Designing a minibinder against a bacterial oxidoreductase

How can a small protein cover a surface where nonpolar side chains lie among charged ones? Shielding nonpolar groups from water is favorable, but burying a charge is costly unless it finds a partner. The target here, a bacterial oxidoreductase, poses that problem.

Target sequence: MTGKPVSVVTGAAHGIGRETAIRLAAEGFFVVAADRDEAVSEVAELTGGRAVQCDVTDPEAVQELADGLDRLDVLVNNAGVWEFIPLAETTVERYRRVMDINVLGSLLCLQTLTPVMARSGGGSIVNLTSFLAETTRAESGIYPAAKAAINALTRQAAVEYAELGIRVNAVGPGMIQTEGPVTCTGRRARSGTGVAATSRSAASAAPRTSPG

Starting binder, 75 residues: RPYDFDVEVDEDGRQILVNRATGERVPIPRGVVVLLTPSGVVMIFAMDRVLTVPVEPDMTVEEVVRRIREAVDAA

Structure prediction before any mutation:
């Protein structure tokens, strides 16, 4: 690494992961862009960083990613998959795909990369995997369950890693627009991005005893 | 760092922007995660967006938080 702070972005070949990698590089990070898609090599060219083909559900691949790091200051967990399958049609295979990529992948990255971050004096972890980039409501299937699991993992990791100087956070829909008690109508009125996370009632925020 | 700002997390998971030199502390709006960069920019992770806000060393914590809020509201 070049004496710069180091970031890892998973799911970095496309979408918000790619955007995140490019912006981190512009802000002075050495970026390690990880994705199972070969297109991630383009991100390394754009950022002047490194690309790693990595399936986040493969513990050996995640360990190899960790072994390639001298330091880690920021981890962005973004690898994930979205399926529009009603609950009644969610097969065991589709359940496993969604839970493995979104939830297990986030856990493996947390478990495997935090030792590097701790040795680096701490850092920040941002979990984006729970995020709904496209607003779908009626047929989200098990995705809300996967999102809830990631939010719970985030809260637990924040507790367990705090003494290591590691901050763990997740971005949740509807919360970016509230300033007092949580109002789950926190959707942006202008939808140039197509995000409608603010159109929900306070369901995710109704349990005020739930941190996050 | 190009500035004395840092981010702390309280027991409820809320981020608090602090200035280590002055002791000033202001909570960051809920629903976003911020990251201070070596270049003097605050990166803001909000839903499917990544926003940036430039920060100068002589800004107060209150001014930085106001800029974060304005960036989020504008997006």
């Amino acid at each position: 690494m070049t004496g710069k702070p180091v970031s890892v972005v998973t799911g970095a070949a496309h979408g918000i992961g790619r955007e995140t990698a490019i912006r981190l590089a512009a802000e002075g990070f050495f970026v390690v862009a990880a994705d199972r898609d070969e297109a991630v090599s383009e991100v390394a060219e754009l950022t002047g960083g490194r690309a790693v083909q990595c399936d986040v559900t493969d513990p050996e691949a995640v360990q190899e990613l960790a072994d390639g790091l001298d330091r880690l200051d920021v981890l962005v967990n973004n690898a994930g998959v979205w399926e529009f399958i009603p609950l009644a049609e969610t097969t065991v295979e589709r359940y496993r795909r969604v839970m493995d990529i979104n939830v297990l992948g986030s856990l493996l990255c947390l478990q495997t990369l935090t030792p590097v971050m701790a040795r680096s004096g701490g850092g920040s972890i941002v979990n984006l995997t729970s995020f709904l980039a496209e607003t779908t409501r009626a047929e989200s299937g098990i995705y809300p369950a996967a999102k809830a699991a990631i939010n719970a993992l985030t809260r637990q990791a924040a507790v367990e890693y705090a003494e290591l100087g590691i901050r763990v956070n997740a971005v949740g829909p509807g919360m970016i627009q509230t300033e007092g008690p949580v109002t789950c109508t926190g959707r942006r009125a202008r939808s140039g991005t197509g995000v409608a996370a603010t159109s929900r009632s306070a369901a995710s925020a109704a349990p005020r005893t739930s941190p996050g | 760092r190009p500035y004395d700002f840092d981010v702390e997390v309280d027991e409820d998971g809320r981020q608090i922007l602090v200035n280590r030199a002055t002791g000033e502390r202001v909570p960051i709006p809920r629903g976003v995660v911020v990251l201070l960069t070596p270049s003097g920019v605050v990166m803001i992770f909000a839903m499917d967006r990544v926003l940036t806000v430039p920060v100068e060393p002589d800004m107060t914590v209150e001014e930085v938080v106001r800029r974060i809020r304005e960036a989020v509201d504008a997006a």

Every structure and binding outcome here is computed, and none is measured. Each trial makes substitutions in the parent, the best binder so far. The starting design has no reliably predicted pose.

1. How does M47→D/V50→A, in a loop and strand 6 respectively, compare with the parent? Neither original residue has contacts we can trust. Result: It is predicted to underperform. The variant also lacks a dependable pose, so contacts cannot explain the decline.

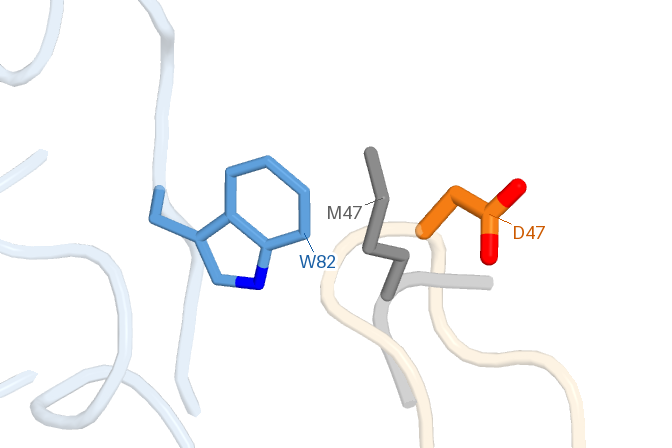
Binder M47→D with target W82, showing the old side chain in gray, the new in orange and the target in blue. Only one of the repeated predictions is pictured each time, with dashes for its possible hydrogen bonds; only those that persist from model to model count as bonds in the text.

2. Would G31→F/L35→W make a stronger or a weaker candidate? These loop and strand 4 positions have no established partners. Result: Weaker, the prediction suggests. Both substitutions add aromatic bulk, but with the pose still unsettled we cannot locate any clash.

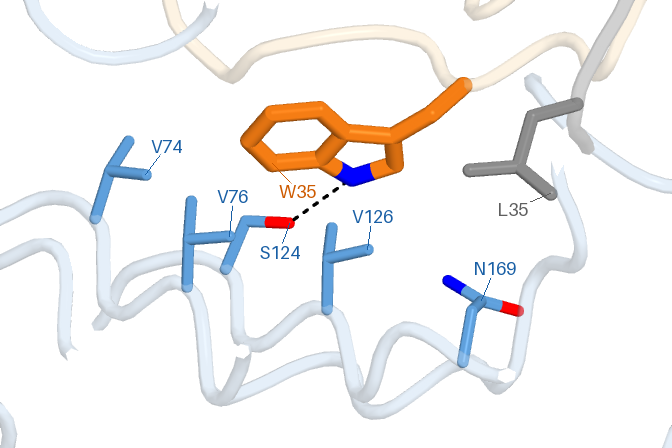
Binder L35→W with target V74, V76, S124, V126 and N169.

3. Hypothetically, would Q15→F/R69→N make binding worse or better? Q15 lies in strand 2 and R69 in the helix, their contacts unknown. Result: Worse, as modelled. No reliable interface emerges to tell us why.

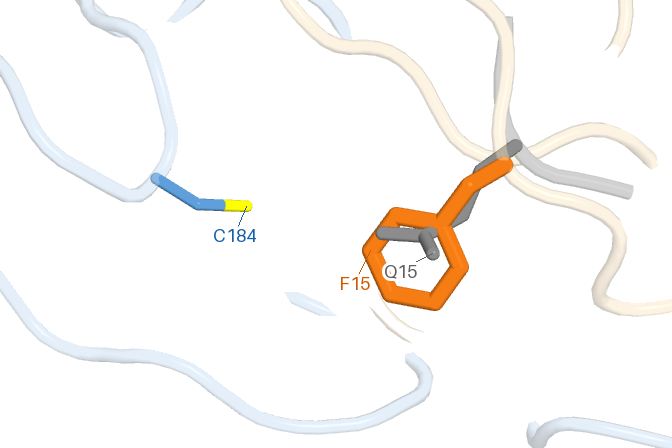
Binder Q15→F with target C184.

4. Should we expect V7→R/R69→K to leave binding intact or change it? Neither the strand 1 valine nor the helix arginine has an assigned partner. Result: The predicted change is for the worse. The pose and the cause remain uncertain, and the starting design is still the parent.

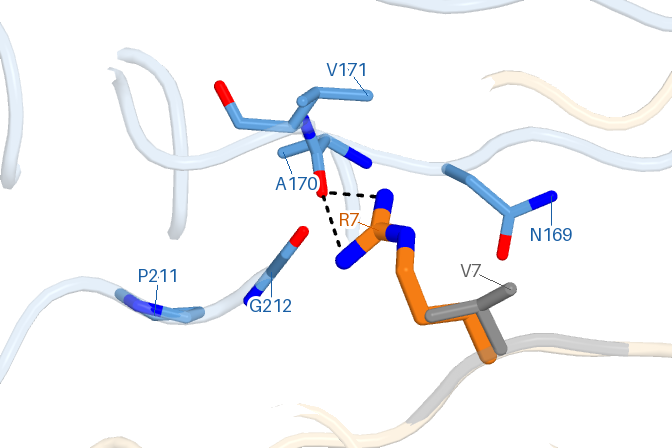
Binder V7→R with target N169, A170 and V171.

5. Is V9→E/Q15→E affinity-enhancing, affinity-reducing or neutral? It puts acids into strands 1 and 2, where contacts are so far undefined. Result: Affinity-enhancing, by prediction, and this becomes the parent. A credible pose appears, with E15 forming a salt bridge to target R167 and E9 grazing target S199 and R200. The charge pair plausibly anchors the binder, although neither substitution is tested alone.

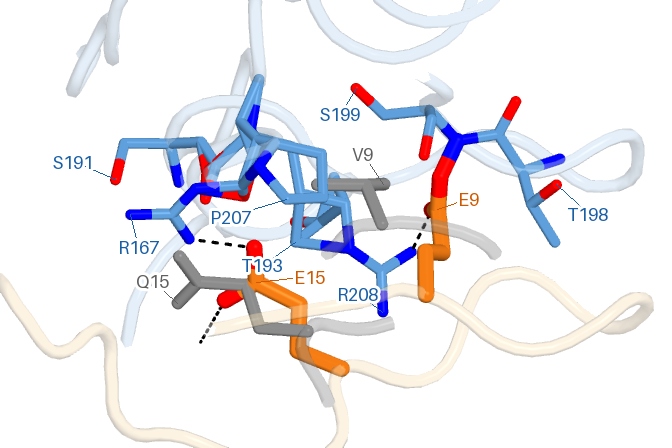
Binder V9→E/Q15→E with target residues including R167 and S199.

6. How does D10→T/V32→D fare against this parent? D10 in strand 1 has no steady partner, and loop residue V32 brushes target R188. Result: It is predicted to underperform by a wide margin. The pose is no longer reliable. Neither original residue makes much contact, so the damage may lie within the binder's own fold.

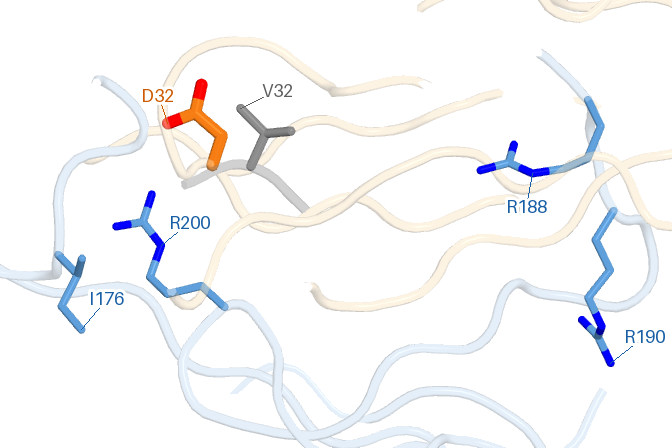
Binder V32→D with target I176, R188, R190 and R200.

7. Would V7→I/V41→T be a stronger or a weaker candidate? V7 rests against target R167, and V41 in strand 5 against target E27. Result: Stronger, it seems from the prediction, and both substitutions carry forward. I7 keeps its packing, while T41, shaped like valine but bearing a hydroxyl, adds a hydrogen bond to E27. The pose shifts, bringing hydrogen bonds between the backbones of binder S39 and target E27, and from target R23 to binder T52 and the V50 backbone. This polar network may explain the pair's gain.

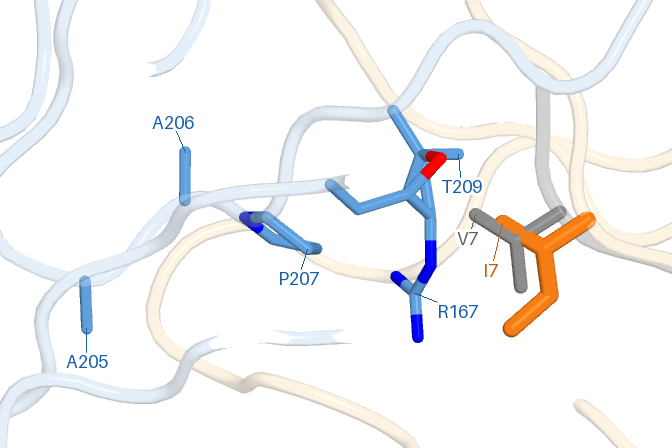
Binder V7→I with target R167, A205, A206, P207 and T209.

8. Might E8→I/A46→G make binding worse or better? E8 in strand 1 makes no lasting contact, and A46 in strand 5 just reaches target V171. Result: Worse, as computed. I8 grazes target T209 and G46 still grazes V171, but the binder moves and its V50 loses packing against target E19. Glycine may loosen the strand, though the substitutions cannot be separated.

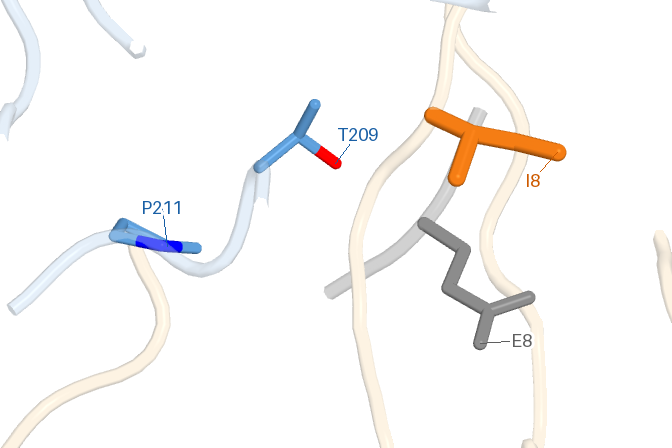
Binder E8→I with target T209 and P211.

9. Should we expect E9→P/T37→D to preserve binding or alter it? E9 now brushes target S210, while T37 in strand 4 lies against target E27 and F29. Result: Predicted binding changes greatly, for the worse. No trustworthy pose remains. Aspartate could repel E27, and proline could disrupt strand 1 by removing a backbone hydrogen bond donor.

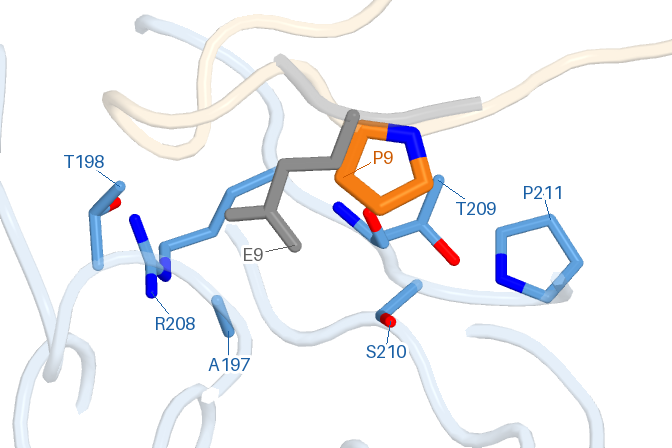
Binder E9→P with target residues including T209, S210 and P211.

10. Would you class D6→F/I28→V as affinity-enhancing, affinity-reducing or neutral? Neither D6 in strand 1 nor I28 in a loop steadily touches the target. Result: Affinity-reducing, in the model. The pose shifts, yet the new residues find no steady partners either, so their contacts leave the loss unexplained.

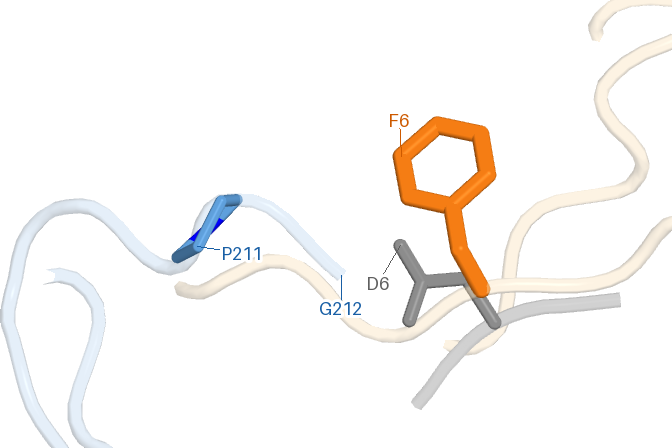
Binder D6→F with target P211 and G212.

11. How does R1→G/M47→N compare with the parent? R1, at the amino terminus, has no regular partner, and loop residue M47 skims target V171 and G172. Result: It is predicted to outperform by far, and becomes the parent. In a shifted pose, N47 lightly meets those residues plus target P173, G174 and I176, while binder V33 loses its packing on V171. A compact, neutral amide may suit this target loop, and removing arginine may help near a target with many positive charges. Either could be responsible. Aspartate at 47 fares differently in trial 1, but with another parent and companion substitution.

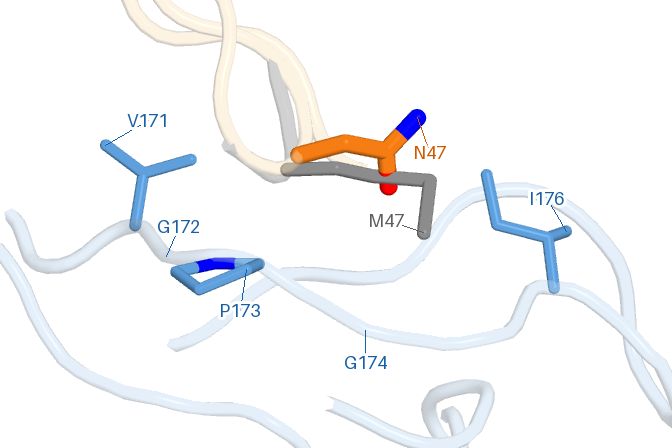
Binder M47→N with target V171, G172, P173, G174 and I176.

12. Would I7→M/F45→L give a stronger or a weaker candidate? I7 leans on target R167, and F45 in strand 5 nestles among target T20, V126 and V171. Result: Much weaker, by prediction. M7 still meets R167, but L45 retains only V171. As the binder moves, its M43 loses target E27, while its V50 gains packing on T20 and its T52 a hydrogen bond to E27. Leucine is probably too small to span the patch, although M7 may share the blame.

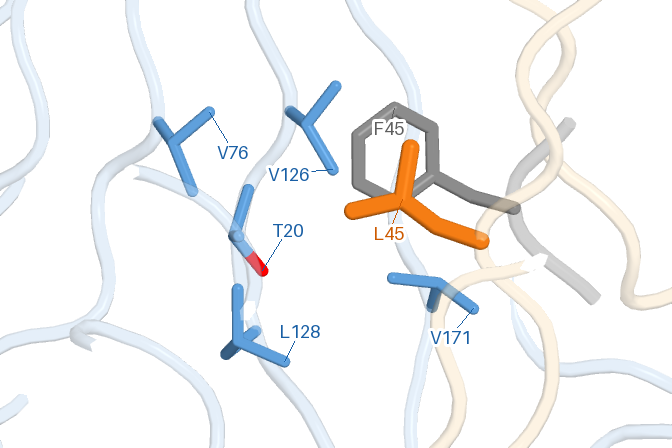
Binder F45→L with target T20, V76, V126, L128 and V171.

13. Hypothetically, would E9→D/G31→Q worsen binding or improve it? E9 has no steady contact in this parent, and loop residue G31 grazes target V171. Result: Far worse, as modelled. The pose changes, Q31 gains packing and a backbone hydrogen bond with target R200, and binder V33 regains V171. These added contacts do not explain the loss. Both trials that replace G31 fare poorly, so the loop may need glycine's flexibility, though neither isolates it.

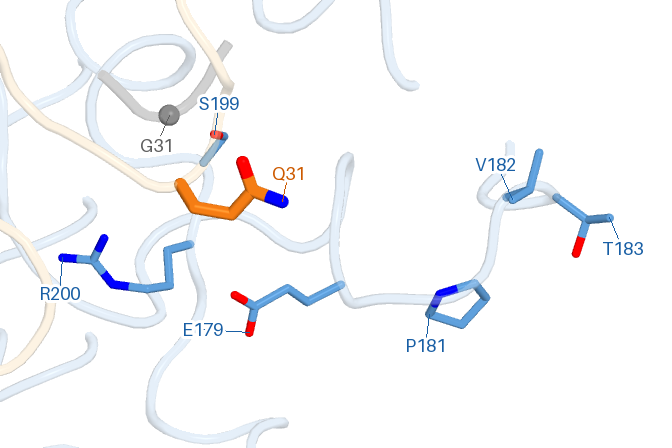
Binder G31→Q with target residues including E179, S199 and R200.

14. Should we expect V32→W/T41→Y to leave binding intact or change it? Loop residue V32 now lacks a steady partner, while T41 packs against and hydrogen bonds to target E27. Result: The computed change is large and for the worse. The binder loses its dependable placement. Tyrosine keeps a hydroxyl but probably holds it too far out, and tryptophan may crowd the loop.

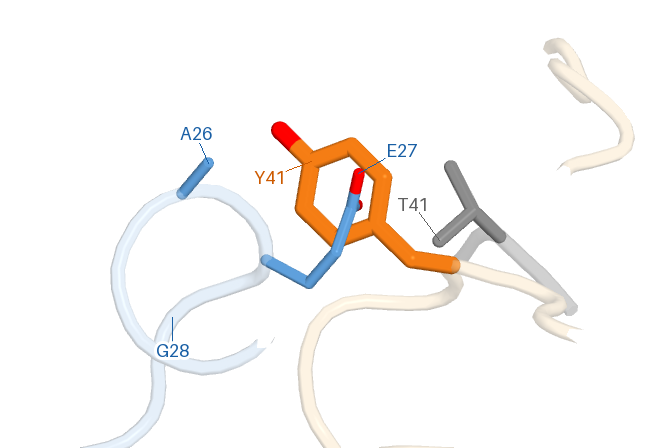
Binder T41→Y with target A26, E27 and G28.

15. Is I7→E/L51→D affinity-enhancing, affinity-reducing or neutral? I7 rests on target R167, and L51 in strand 6 brushes target R23. Result: Strongly affinity-reducing, by prediction. Each acid forms a salt bridge with its neighboring arginine, and E7 keeps its packing. But the pose shifts: although binder V33 regains target V171, binder E15 loses its hydrogen bond to target N169, binder P38 its packing on target G28, and binder S39 its backbone bond to target E27. The new charge pairs apparently cannot repay those losses.

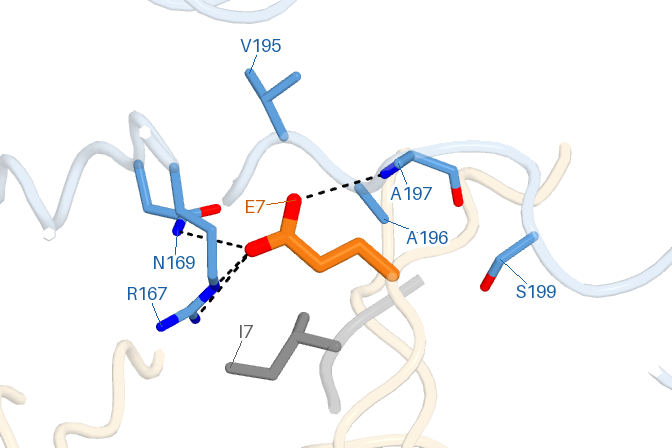
Binder I7→E with target residues including R167 and N169.

The best design overall comes from trial 11 and carries R1→G/V7→I/V9→E/Q15→E/V41→T/M47→N. It is predicted to bind far better than the starting design, with a confidently modelled interface.

Final sequence: GPYDFDIEEDEDGREILVNRATGERVPIPRGVVVLLTPSGTVMIFANDRVLTVPVEPDMTVEEVVRRIREAVDAA

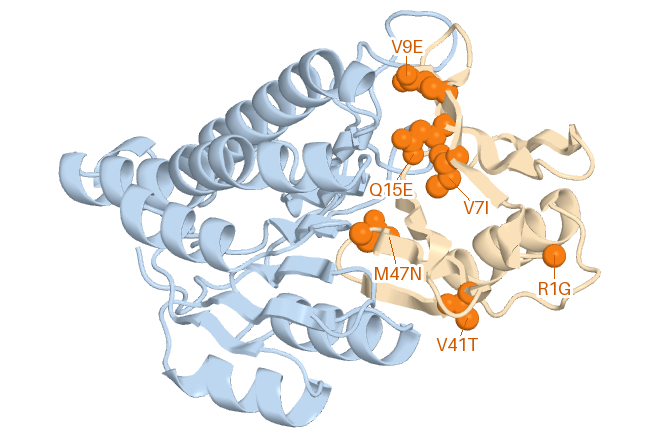
The final complex, with the target pale blue, the binder pale orange and side chains that differ from the start as orange spheres.

What, then, does this target want? Because substitutions come in pairs, preferences at single positions are inferences. The predictions favor a nonpolar center on binder strands 4 and 5, with an aromatic F45 spanning target T20, V126 and V171. Around it, binder V33 covers target V126 and N169, binder L35 meets target V74, and binder M43 lies along target R23, L24 and E27.

They also favor well-placed polar partners. Target R167 takes a salt bridge from binder E15 and packing from a nonpolar I7. Target E27 suits the binder's small, neutral T37, S39 and T41, with P38 resting on the adjoining target loop. Target R23 takes hydrogen bonds with binder T52 and the V50 backbone, and binder N47 sits lightly by the loop around target P173.

The predictions disfavor variants that shrink binder position 45, enlarge 41, replace G31, put an acid at 37, or introduce glycine or proline into strands. They also caution against giving every target arginine another acid, as at binder positions 7 and 51, since a new salt bridge can come at the expense of the surrounding interface.